Substitutions in a nanobody against a Kwoniella Rad60/SUMO-like protein

The target is a Rad60/SUMO-like domain-containing protein from Kwoniella, possibly a single domain of it: MSASDSDSEPELLIEIQPTDGKAQMPFKVLPTTKFSKIFTAYEDRLNVDKGSYKYMYNGARIHRDGDSTPKMSEFKIGRQYVVEANLEQLGG

The starting nanobody, numbered sequentially rather than by an antibody scheme, is: DVQLVESGGGLVQAGGSLRVSCAASGRTDSVYSMGWFRQAPGKEREFVAAITLFNGSTYYADSVKGRFTISRDSAKNTVYLQMNSLKPEDTAVYYCAATRIPLIDVDYSDTNFYYWGQGTQVTVSS

Predicted starting complex, target first:
């Protein structure tokens, strides 16, 4: 298969959007990149404890420590998706 | 937005050393990585080295690993490329580049860097 004229990359954008006032941050990743790797990079940049956030897309949880990938969630290359980061709360 | 200005290029004999600098100005607070690309006449621009600003992690093209060192001075928003053991094949225009977007599992290609300097010529004579 010949490359496109622009040498297009099989990448997509995932923006982590927290609900607690912390910084939102986009990531350029592959469909095969584990979500856990993305979330760890977000938490490292914010310098917060691992497990501080519950991650949600379209009302469904993406488990922080799982093996799921954007490809498994049917995210498409060349698009941008928003994953919500909510502080973990143990009830109230 | 972000402006990048290279300096320090020049002519050097093979086996010699040269240090090029890149000063960043403007809205630099959200720059994620800065790096260097190079383009020799008639060739495609290629990745040389990059540094992630918040944690200092460095990445190198295989052709320069062990000879080139990228570093930063956060107080001056400046990134340096120390080039040792220079070869005639290192002759190129060296471009400073920056991106605001973290790259995870994604190649350090010129399409993933969105801010570019004007370039500085490095010529290595045999």

All structures here are modeled, and every effect on binding is a prediction drawn from them, not a measurement.

Step 1 makes p.Pro102Asn and p.Tyr108Phe in CDR3 of the starting design, the first reference. Pro102 rests against target Phe27 and shares a backbone hydrogen bond with Lys28, while Tyr108 has no lasting contact. The model estimates that the pair boosts binding, and this variant becomes the reference. Asn102 keeps proline's contacts and adds hydrogen bonds to the target's Pro26 backbone and Arg45. Proline lacks a backbone NH, so supplying one probably improves pairing with the target strand. Phe108 stays off the interface, though a contribution from it cannot be excluded.

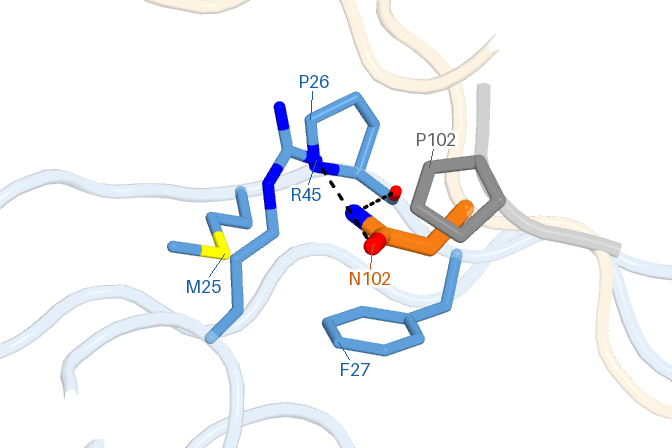
The p.Pro102Asn site beside target Met25, Pro26, Phe27 and Arg45, with the old side chain gray, the new one orange and target residues blue. Dashes in these pictures mark polar contacts in a single prediction; the text follows the consensus of the predictions, so the two can differ.

Step 2 combines p.Asp105Gln and p.Val106Trp in CDR3. Asp105 hydrogen-bonds to target Thr33 and forms a salt bridge with Lys37, and Val106 sits against target Glu11, Lys28, Val29 and Leu30. With both in place, predicted binding is much weaker than for the reference. Gln105 only grazes the target, Trp106 finds no stable contact, and binder Ile104 loses its backbone bond to Lys28. The missing charge, the added bulk or both may pry this stretch loose.

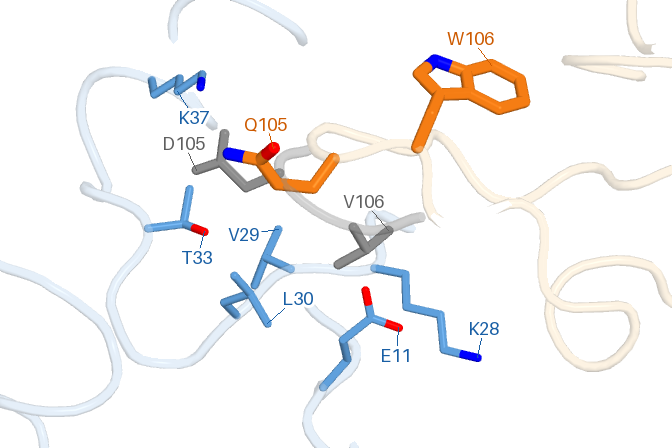
The p.Asp105Gln and p.Val106Trp sites with target Glu11, Lys28, Leu30, Thr33 and Lys37.

Step 3 is p.Ile101Gln, at a CDR3 residue lying across target Pro26, Phe27 and Lys28. After this substitution, the binder is expected to show a large loss in affinity. Gln101 retains only Pro26, and the backbone bond between binder Ser30 and target Arg45 disappears. A polar amide is probably a poor cover for this largely nonpolar stretch of strand.

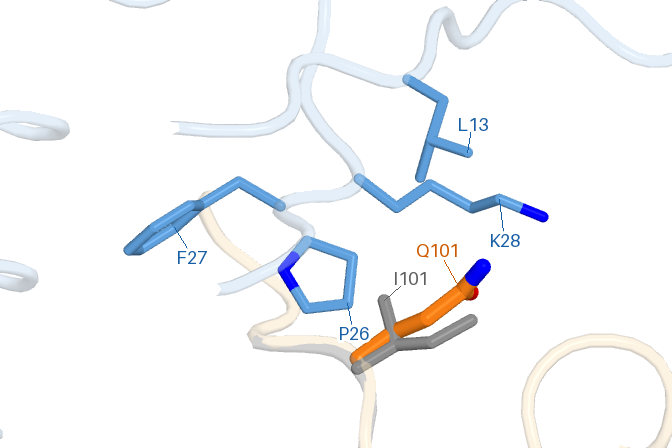
The p.Ile101Gln site with target Leu13, Pro26, Phe27 and Lys28.

Step 4 pairs p.Arg100Leu with p.Asn112Asp, both in CDR3. Arg100 just brushes target Pro26 and Arg45, and Asn112 hydrogen-bonds to target Lys28. The variant's computed affinity comes out far behind the reference. Asp112 gains a salt bridge with Lys28, but the binder shifts on the target, and its Asn102 loses Arg45 and its Ile104 loses Val29. The new charge pair evidently does not make up for the disturbance, which either substitution could cause.

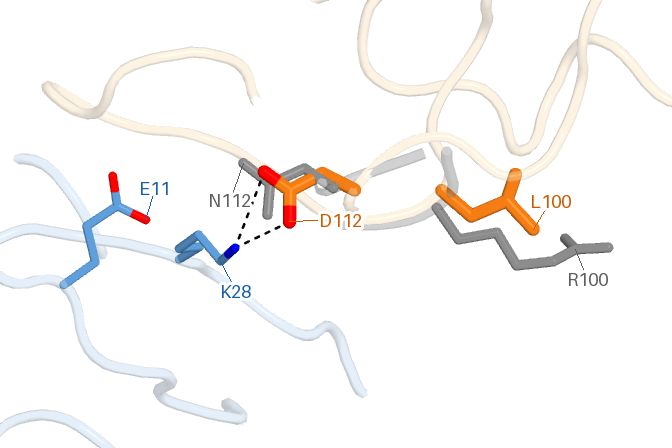
The p.Asn112Asp and p.Arg100Leu sites, shown with target Glu11 and Lys28.

Step 5 makes p.Ser33Ala in CDR1, where the serine has no persistent contact with the target. The model estimates that binding is essentially unchanged, and the substitution is not kept. Ala33 also stays clear of the target. Binder Tyr32 loses touch with Arg45 and Phe54 with Asp44, at no apparent cost, so the serine hydroxyl seems dispensable.

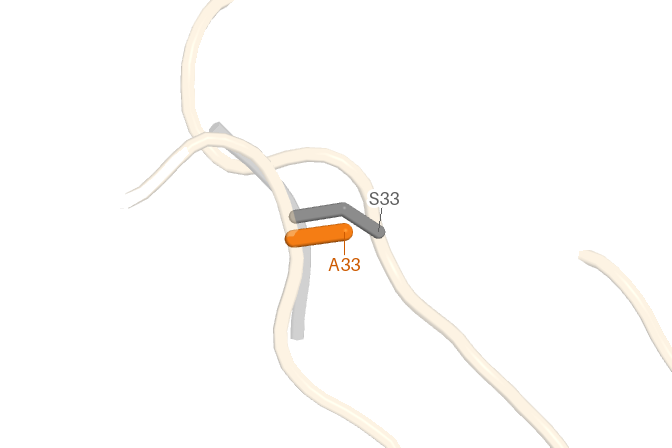
The p.Ser33Ala site, with no target residue near enough to draw.

Step 6 joins p.Tyr32Asn in CDR1 to p.Leu103Ala in CDR3. Tyr32 leans on target Arg45, and Leu103 makes only glancing contact with Lys28. With these in place, modeled binding is far weaker than for the reference. Ala103 skims Lys28 much as leucine does, but Asn32 leaves the target, and binder Ser30 and Asn102 both lose their bonds to Arg45. The aromatic ring may help hold that arginine in position, although the shortened residue 103 could share the blame.

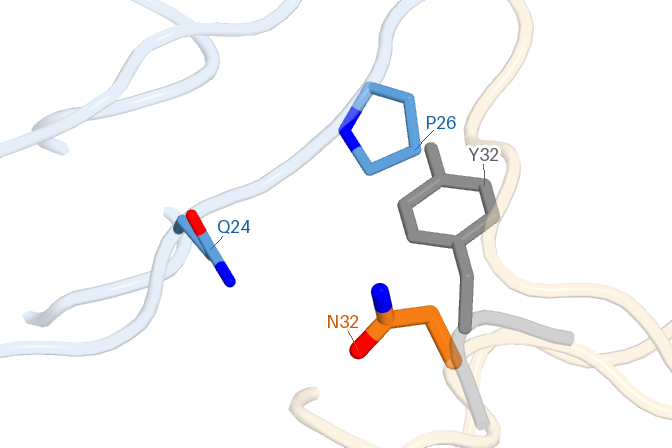
The p.Tyr32Asn site with target Gln24 and Pro26, the old binder laid onto the new pose.

Step 7 is p.Thr52Ile, at a CDR2 position with no regular target contact. After it, the binder is predicted to gain affinity, and the variant becomes the reference. Ile52 does not engage the target either, so contacts do not explain the gain. Better packing within the nanobody is one possibility.

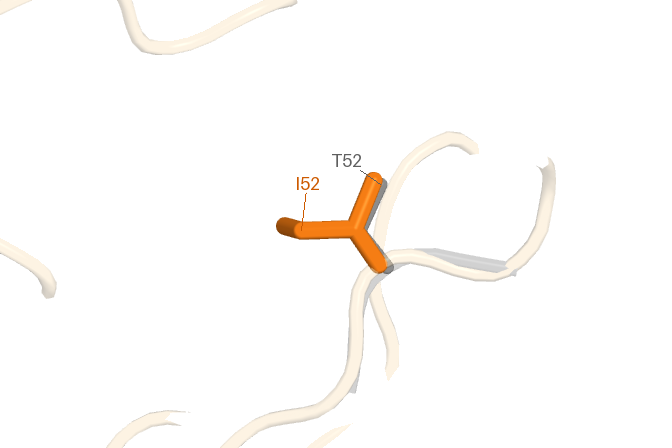
The p.Thr52Ile site, which has no target residue close enough to show.

Step 8 makes p.Arg100Trp and p.Ile104Tyr. Arg100 lies at the fringe near target Pro26 and Arg45, whereas Ile104 fits among target Phe27, Val29, Lys37 and Ala41 and bonds to the Lys28 backbone. Set against the reference, predicted affinity comes out far behind. The model cannot place this binder reliably, so no new contacts can be read. Tyrosine may be too large for the groove between strand and helix, but the tryptophan's effect is not separable.

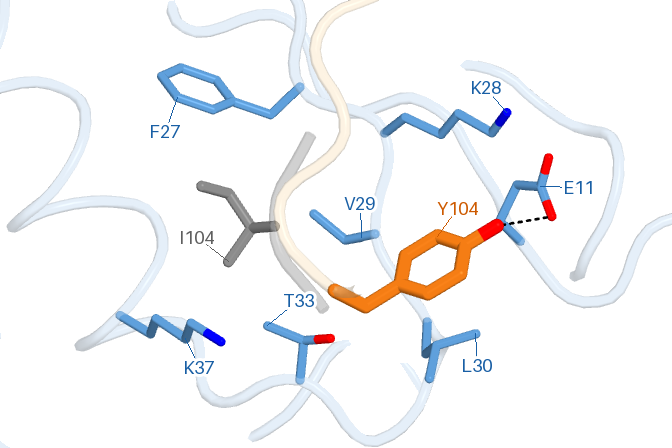
The p.Ile104Tyr site with target Phe27, Lys28, Val29, Thr33 and Lys37.

Step 9 is p.Asp107Arg, at a CDR3 residue that does not consistently reach the target. The model estimates that it sharply diminishes binding. No dependable binding geometry emerges, and there is no lost contact of Asp107 to account for that. A long, positive side chain might alter the loop's shape or sit badly near target Lys28.

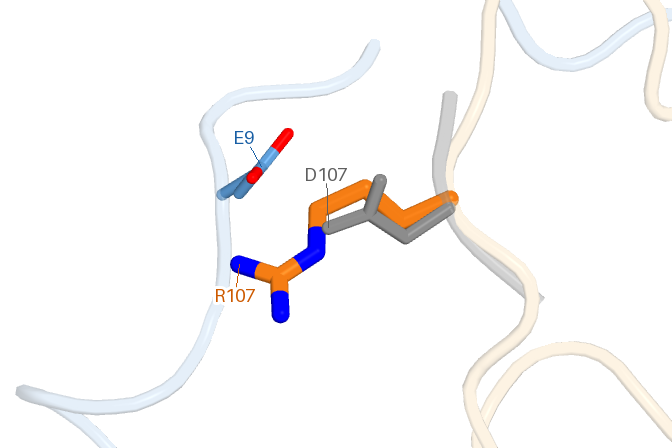
The p.Asp107Arg site near target Glu9, with the variant laid onto the earlier design's pose.

Step 10 combines p.Tyr32Glu with p.Phe54Thr in CDR2. Both original rings lie against target Arg45, and Phe54 also meets Asp44. With the pair in place, expected binding is much weaker than for the reference. Glu32 forms a salt bridge with Arg45, while Thr54 keeps Arg45 but loses Asp44. Aromatic faces can stack against an arginine, and an exposed charge pair seems a poor exchange for the two rings.

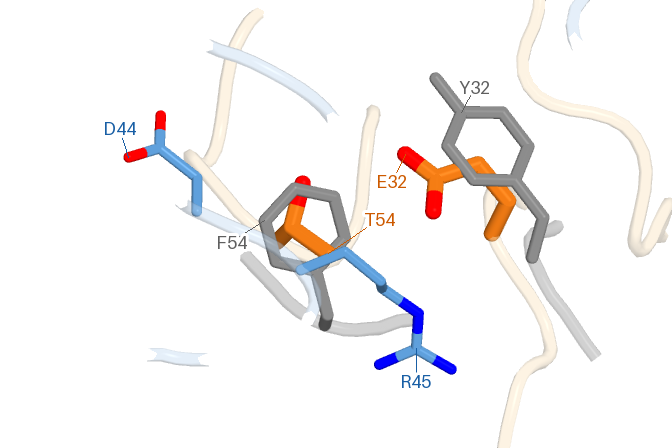
The p.Phe54Thr and p.Tyr32Glu sites with target Asp44 and Arg45.

Step 11 makes p.Arg100His and p.Asp105Lys. Arg100 is a marginal contact, while Asp105 ties the loop to target Thr33 and Lys37 and touches Leu30. After these substitutions, the binder shows a large predicted loss in affinity. His100 skims Pro26, Lys105 abandons the aspartate's partners for a salt bridge with target Glu9, and binder Val106 comes away from Val29 and Leu30. Repulsion from Lys37 plausibly displaces this part of the loop, though His100 may contribute.

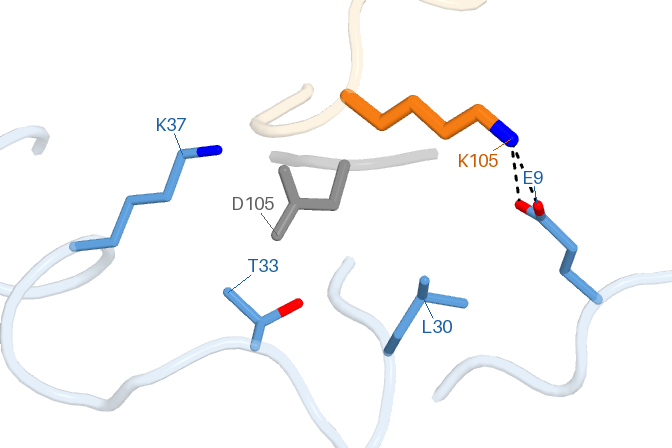
The p.Asp105Lys site with target Glu9, Leu30, Thr33 and Lys37.

Step 12 pairs p.Ile104Val with p.Asp105Asn, at the residues that fill the target groove beside Phe27 and form the salt bridge with Lys37. The variant's modeled affinity comes out far behind the reference. Val104 keeps most of its contacts but no longer reaches Ala41, and Asn105 holds the Thr33 hydrogen bond while losing Lys37. Binder Asp107 also ends up near the like charge of target Glu11. Even conservative changes are costly here, possibly because the site needs both isoleucine's reach and aspartate's charge.

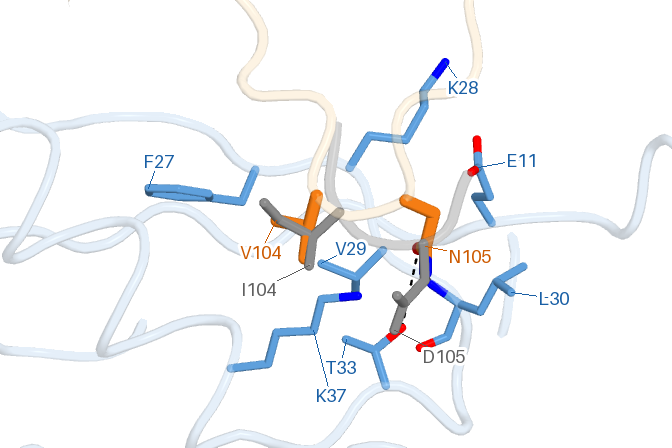
The p.Ile104Val and p.Asp105Asn sites with target Phe27, Val29, Leu30, Thr33 and Lys37.

Step 13 introduces p.Ile101Thr and p.Ile104Phe. Ile101 covers target Leu13 and Pro26 through Lys28, and Ile104 occupies the groove lined by Phe27, Val29, Lys37 and Ala41. The model estimates that the pair greatly diminishes binding. The resulting complex is too uncertain to describe. Polarity at 101 and a ring at 104 echo steps 3 and 8, and either could be responsible.

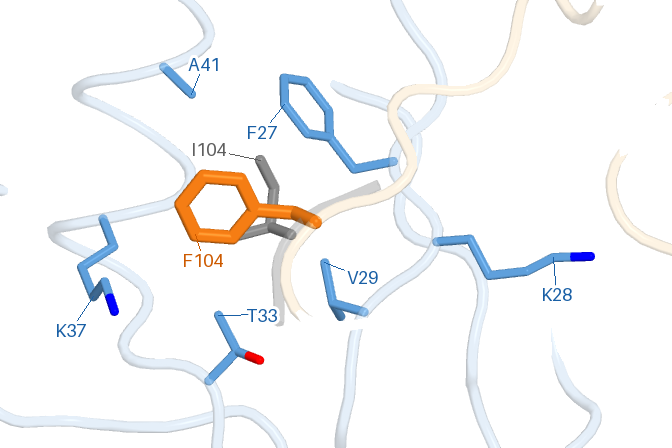
The p.Ile104Phe site with target Phe27, Val29, Lys37 and Ala41.

Step 14 makes p.Tyr32Trp and p.Asp107Pro. Tyr32 contacts target Arg45, and Asp107 has no settled partner. With both in place, predicted binding is stronger than for the reference, and this variant takes over that role. Trp32 stays against Arg45, and Pro107 lightly touches target Glu11. The indole may offer the arginine a broader face, while proline may stiffen the loop and removes a negative charge near Glu11. Neither is tested alone, so the gain belongs to the pair.

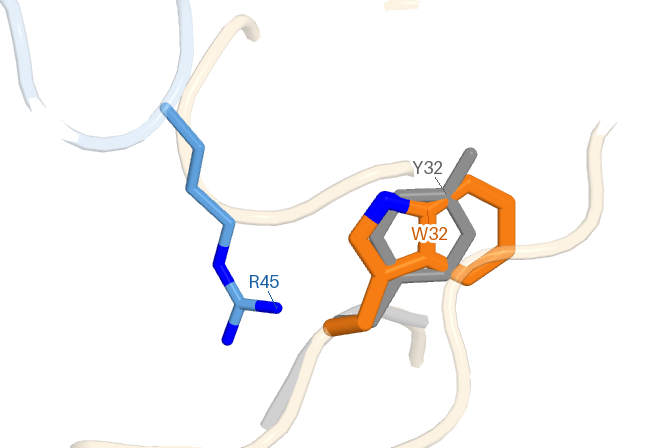
The p.Tyr32Trp site with target Arg45.

Step 15 combines p.Ile104Lys and p.Asn112Tyr. Ile104 now nestles among target Phe27, Val29, Thr33 and Lys37, and Asn112 hydrogen-bonds to Lys28. After these substitutions, the binder is expected to lose a great deal of affinity. The model finds no trustworthy arrangement for the complex. A positive charge in a mostly hydrophobic groove beside Lys37 is a likely cause, and tyrosine may also spoil the bond to Lys28.

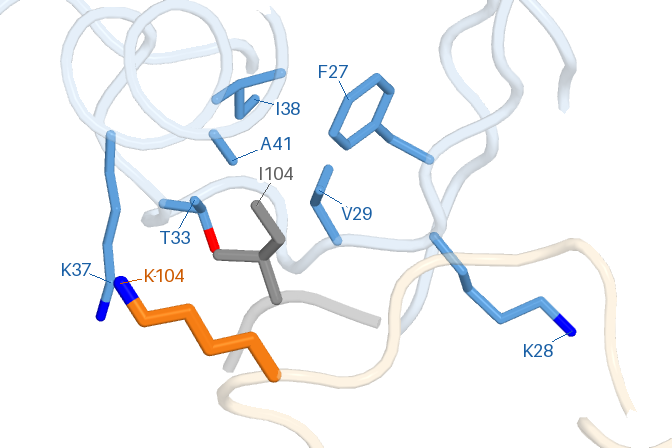
The p.Ile104Lys site with target Phe27, Val29, Lys37, Ile38 and Ala41, the variant laid onto the earlier design's pose.

Step 16 makes p.Phe54Tyr and p.Asn102Leu. Phe54 lies against target Asp44 and Arg45, while Asn102 pairs with the target strand and hydrogen-bonds to Arg45. Against the reference, computed affinity comes out far behind. Tyr54 keeps phenylalanine's contacts. Leu102 preserves the backbone pairing and reaches target Met25, but cannot make the side-chain bonds to Pro26 and Arg45, and binder Ser30 loses Arg45 too. This suggests that the amide matters more than extra hydrophobic contact, although the tyrosine hydroxyl is not cleared.

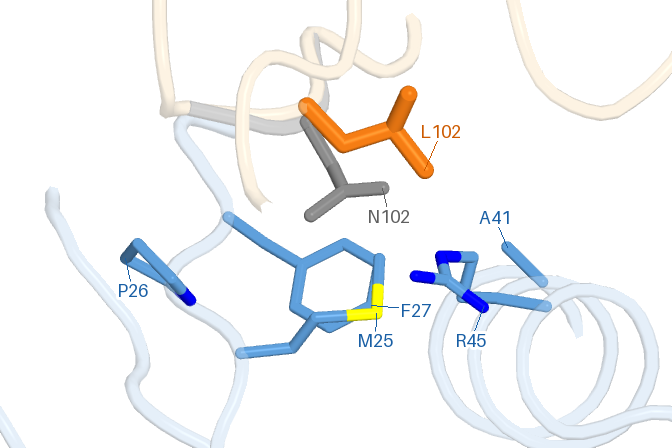
The p.Asn102Leu site with target Met25, Pro26, Phe27, Ala41 and Arg45.

Step 17 pairs p.Arg100Phe with p.Asn102Tyr. Arg100 grazes target Pro26 and Arg45, and Asn102 hydrogen-bonds to both. The model estimates that the pair diminishes binding. Phe100 only brushes Pro26. Tyr102 keeps the backbone pairing and touches target Met25, Phe27 and Ala41, but Arg45 loses its contacts with binder residues 30, 32 and 102. The larger side chain may disrupt the arrangement around that arginine, with Phe100's share unknown.

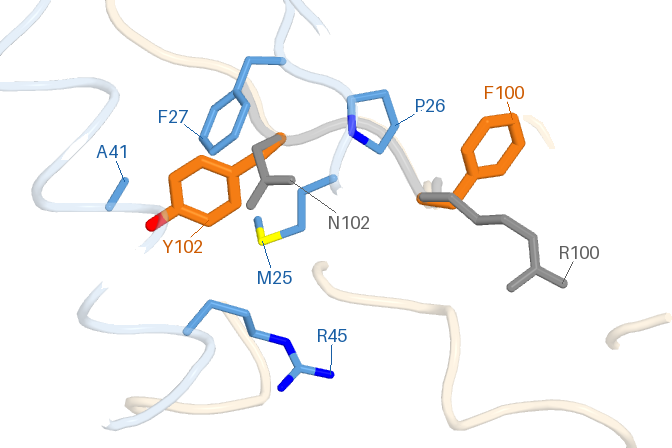
The p.Asn102Tyr and p.Arg100Phe sites with target Met25, Pro26, Phe27, Ala41 and Arg45.

Step 18 combines p.Phe54Gln with p.Asn102Tyr, replacing the ring against target Asp44 and Arg45 and the amide bonded to Pro26 and Arg45. With these in place, modeled binding is weaker than for the reference. Gln54 keeps only Arg45. Tyr102 hydrogen-bonds to Arg45 this time, yet binder Ser30 and Trp32 again lose that residue, and the side-chain bond to Pro26 is absent. The recurring pattern points toward the tyrosine without isolating it.

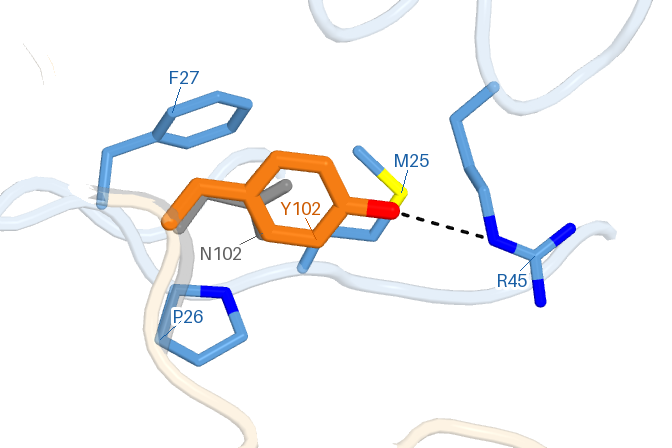
The p.Asn102Tyr site with target Met25, Pro26, Phe27 and Arg45.

Step 19 is p.Ile101Val, where isoleucine spans target Leu13, Pro26, Phe27 and Lys28. After it, the binder shows predicted affinity roughly on a par with the reference, which stays unchanged. Val101 gives up Leu13 but still covers the other residues. Read alongside the glutamine and threonine variants, this suggests that nonpolar coverage of the strand matters more than reaching Leu13.

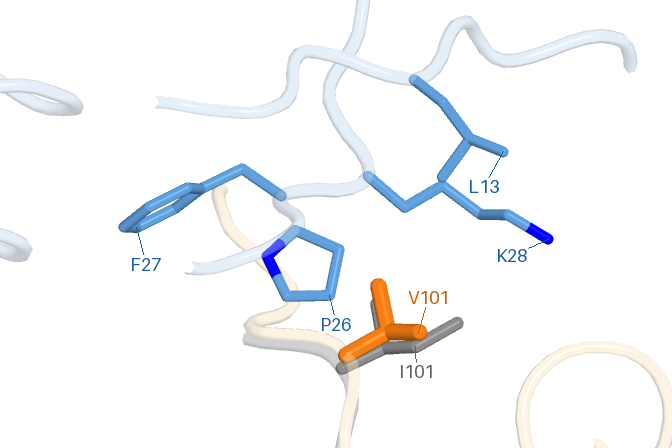
The p.Ile101Val site with target Leu13, Pro26, Phe27 and Lys28.

The best design overall is the reference from step 14, which carries p.Tyr32Trp, p.Thr52Ile, p.Pro102Asn, p.Asp107Pro and p.Tyr108Phe. Its interface is modeled with confidence, and it is predicted to bind far better than the starting design.

Its sequence is: DVQLVESGGGLVQAGGSLRVSCAASGRTDSVWSMGWFRQAPGKEREFVAAIILFNGSTYYADSVKGRFTISRDSAKNTVYLQMNSLKPEDTAVYYCAATRINLIDVPFSDTNFYYWGQGTQVTVSS

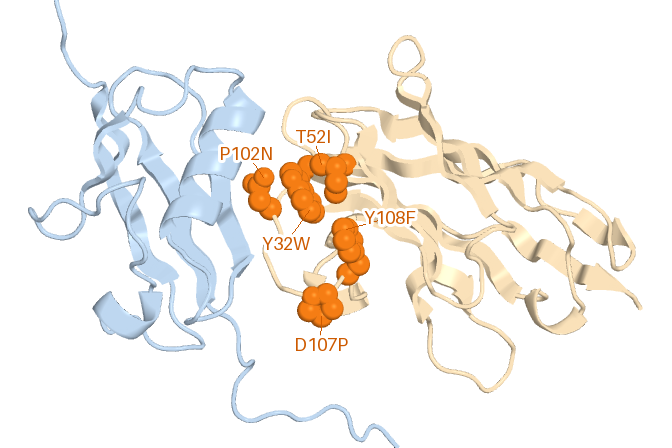
The whole final complex, with the target pale blue, the binder pale orange and the side chains that differ from the start as orange spheres.

For this target, the predictions favor a CDR3 that pairs with the backbone of Pro26 and Lys28 through binder positions 102 and 104. They favor isoleucine or valine at 101, asparagine at 102, isoleucine at 104 in the groove beside target Phe27, and aspartate at 105 facing target Thr33 and Lys37. Binder Val106 and Asn112 complete the contacts around Lys28. On the helix, target Arg45 appears best served by aromatic rings at 32 and 54, together with hydrogen bonds from the binder's Ser30 backbone and Asn102. Away from the main contacts, Ile52 is favored and Pro107 is part of a favorable pair.

The predictions disfavor polar side chains at 101 and arginine at 107. With less certainty, since these changes come in pairs, they also disfavor bulky, shorter or charged replacements at 104, loss of the negative charge at 105, larger side chains at 102 and 106, and replacement of Arg100 despite its slight contact. New salt bridges to target Glu9, Lys28 and Arg45 all occur in variants predicted to bind much more weakly, so existing packing and hydrogen bonds should not be traded for them.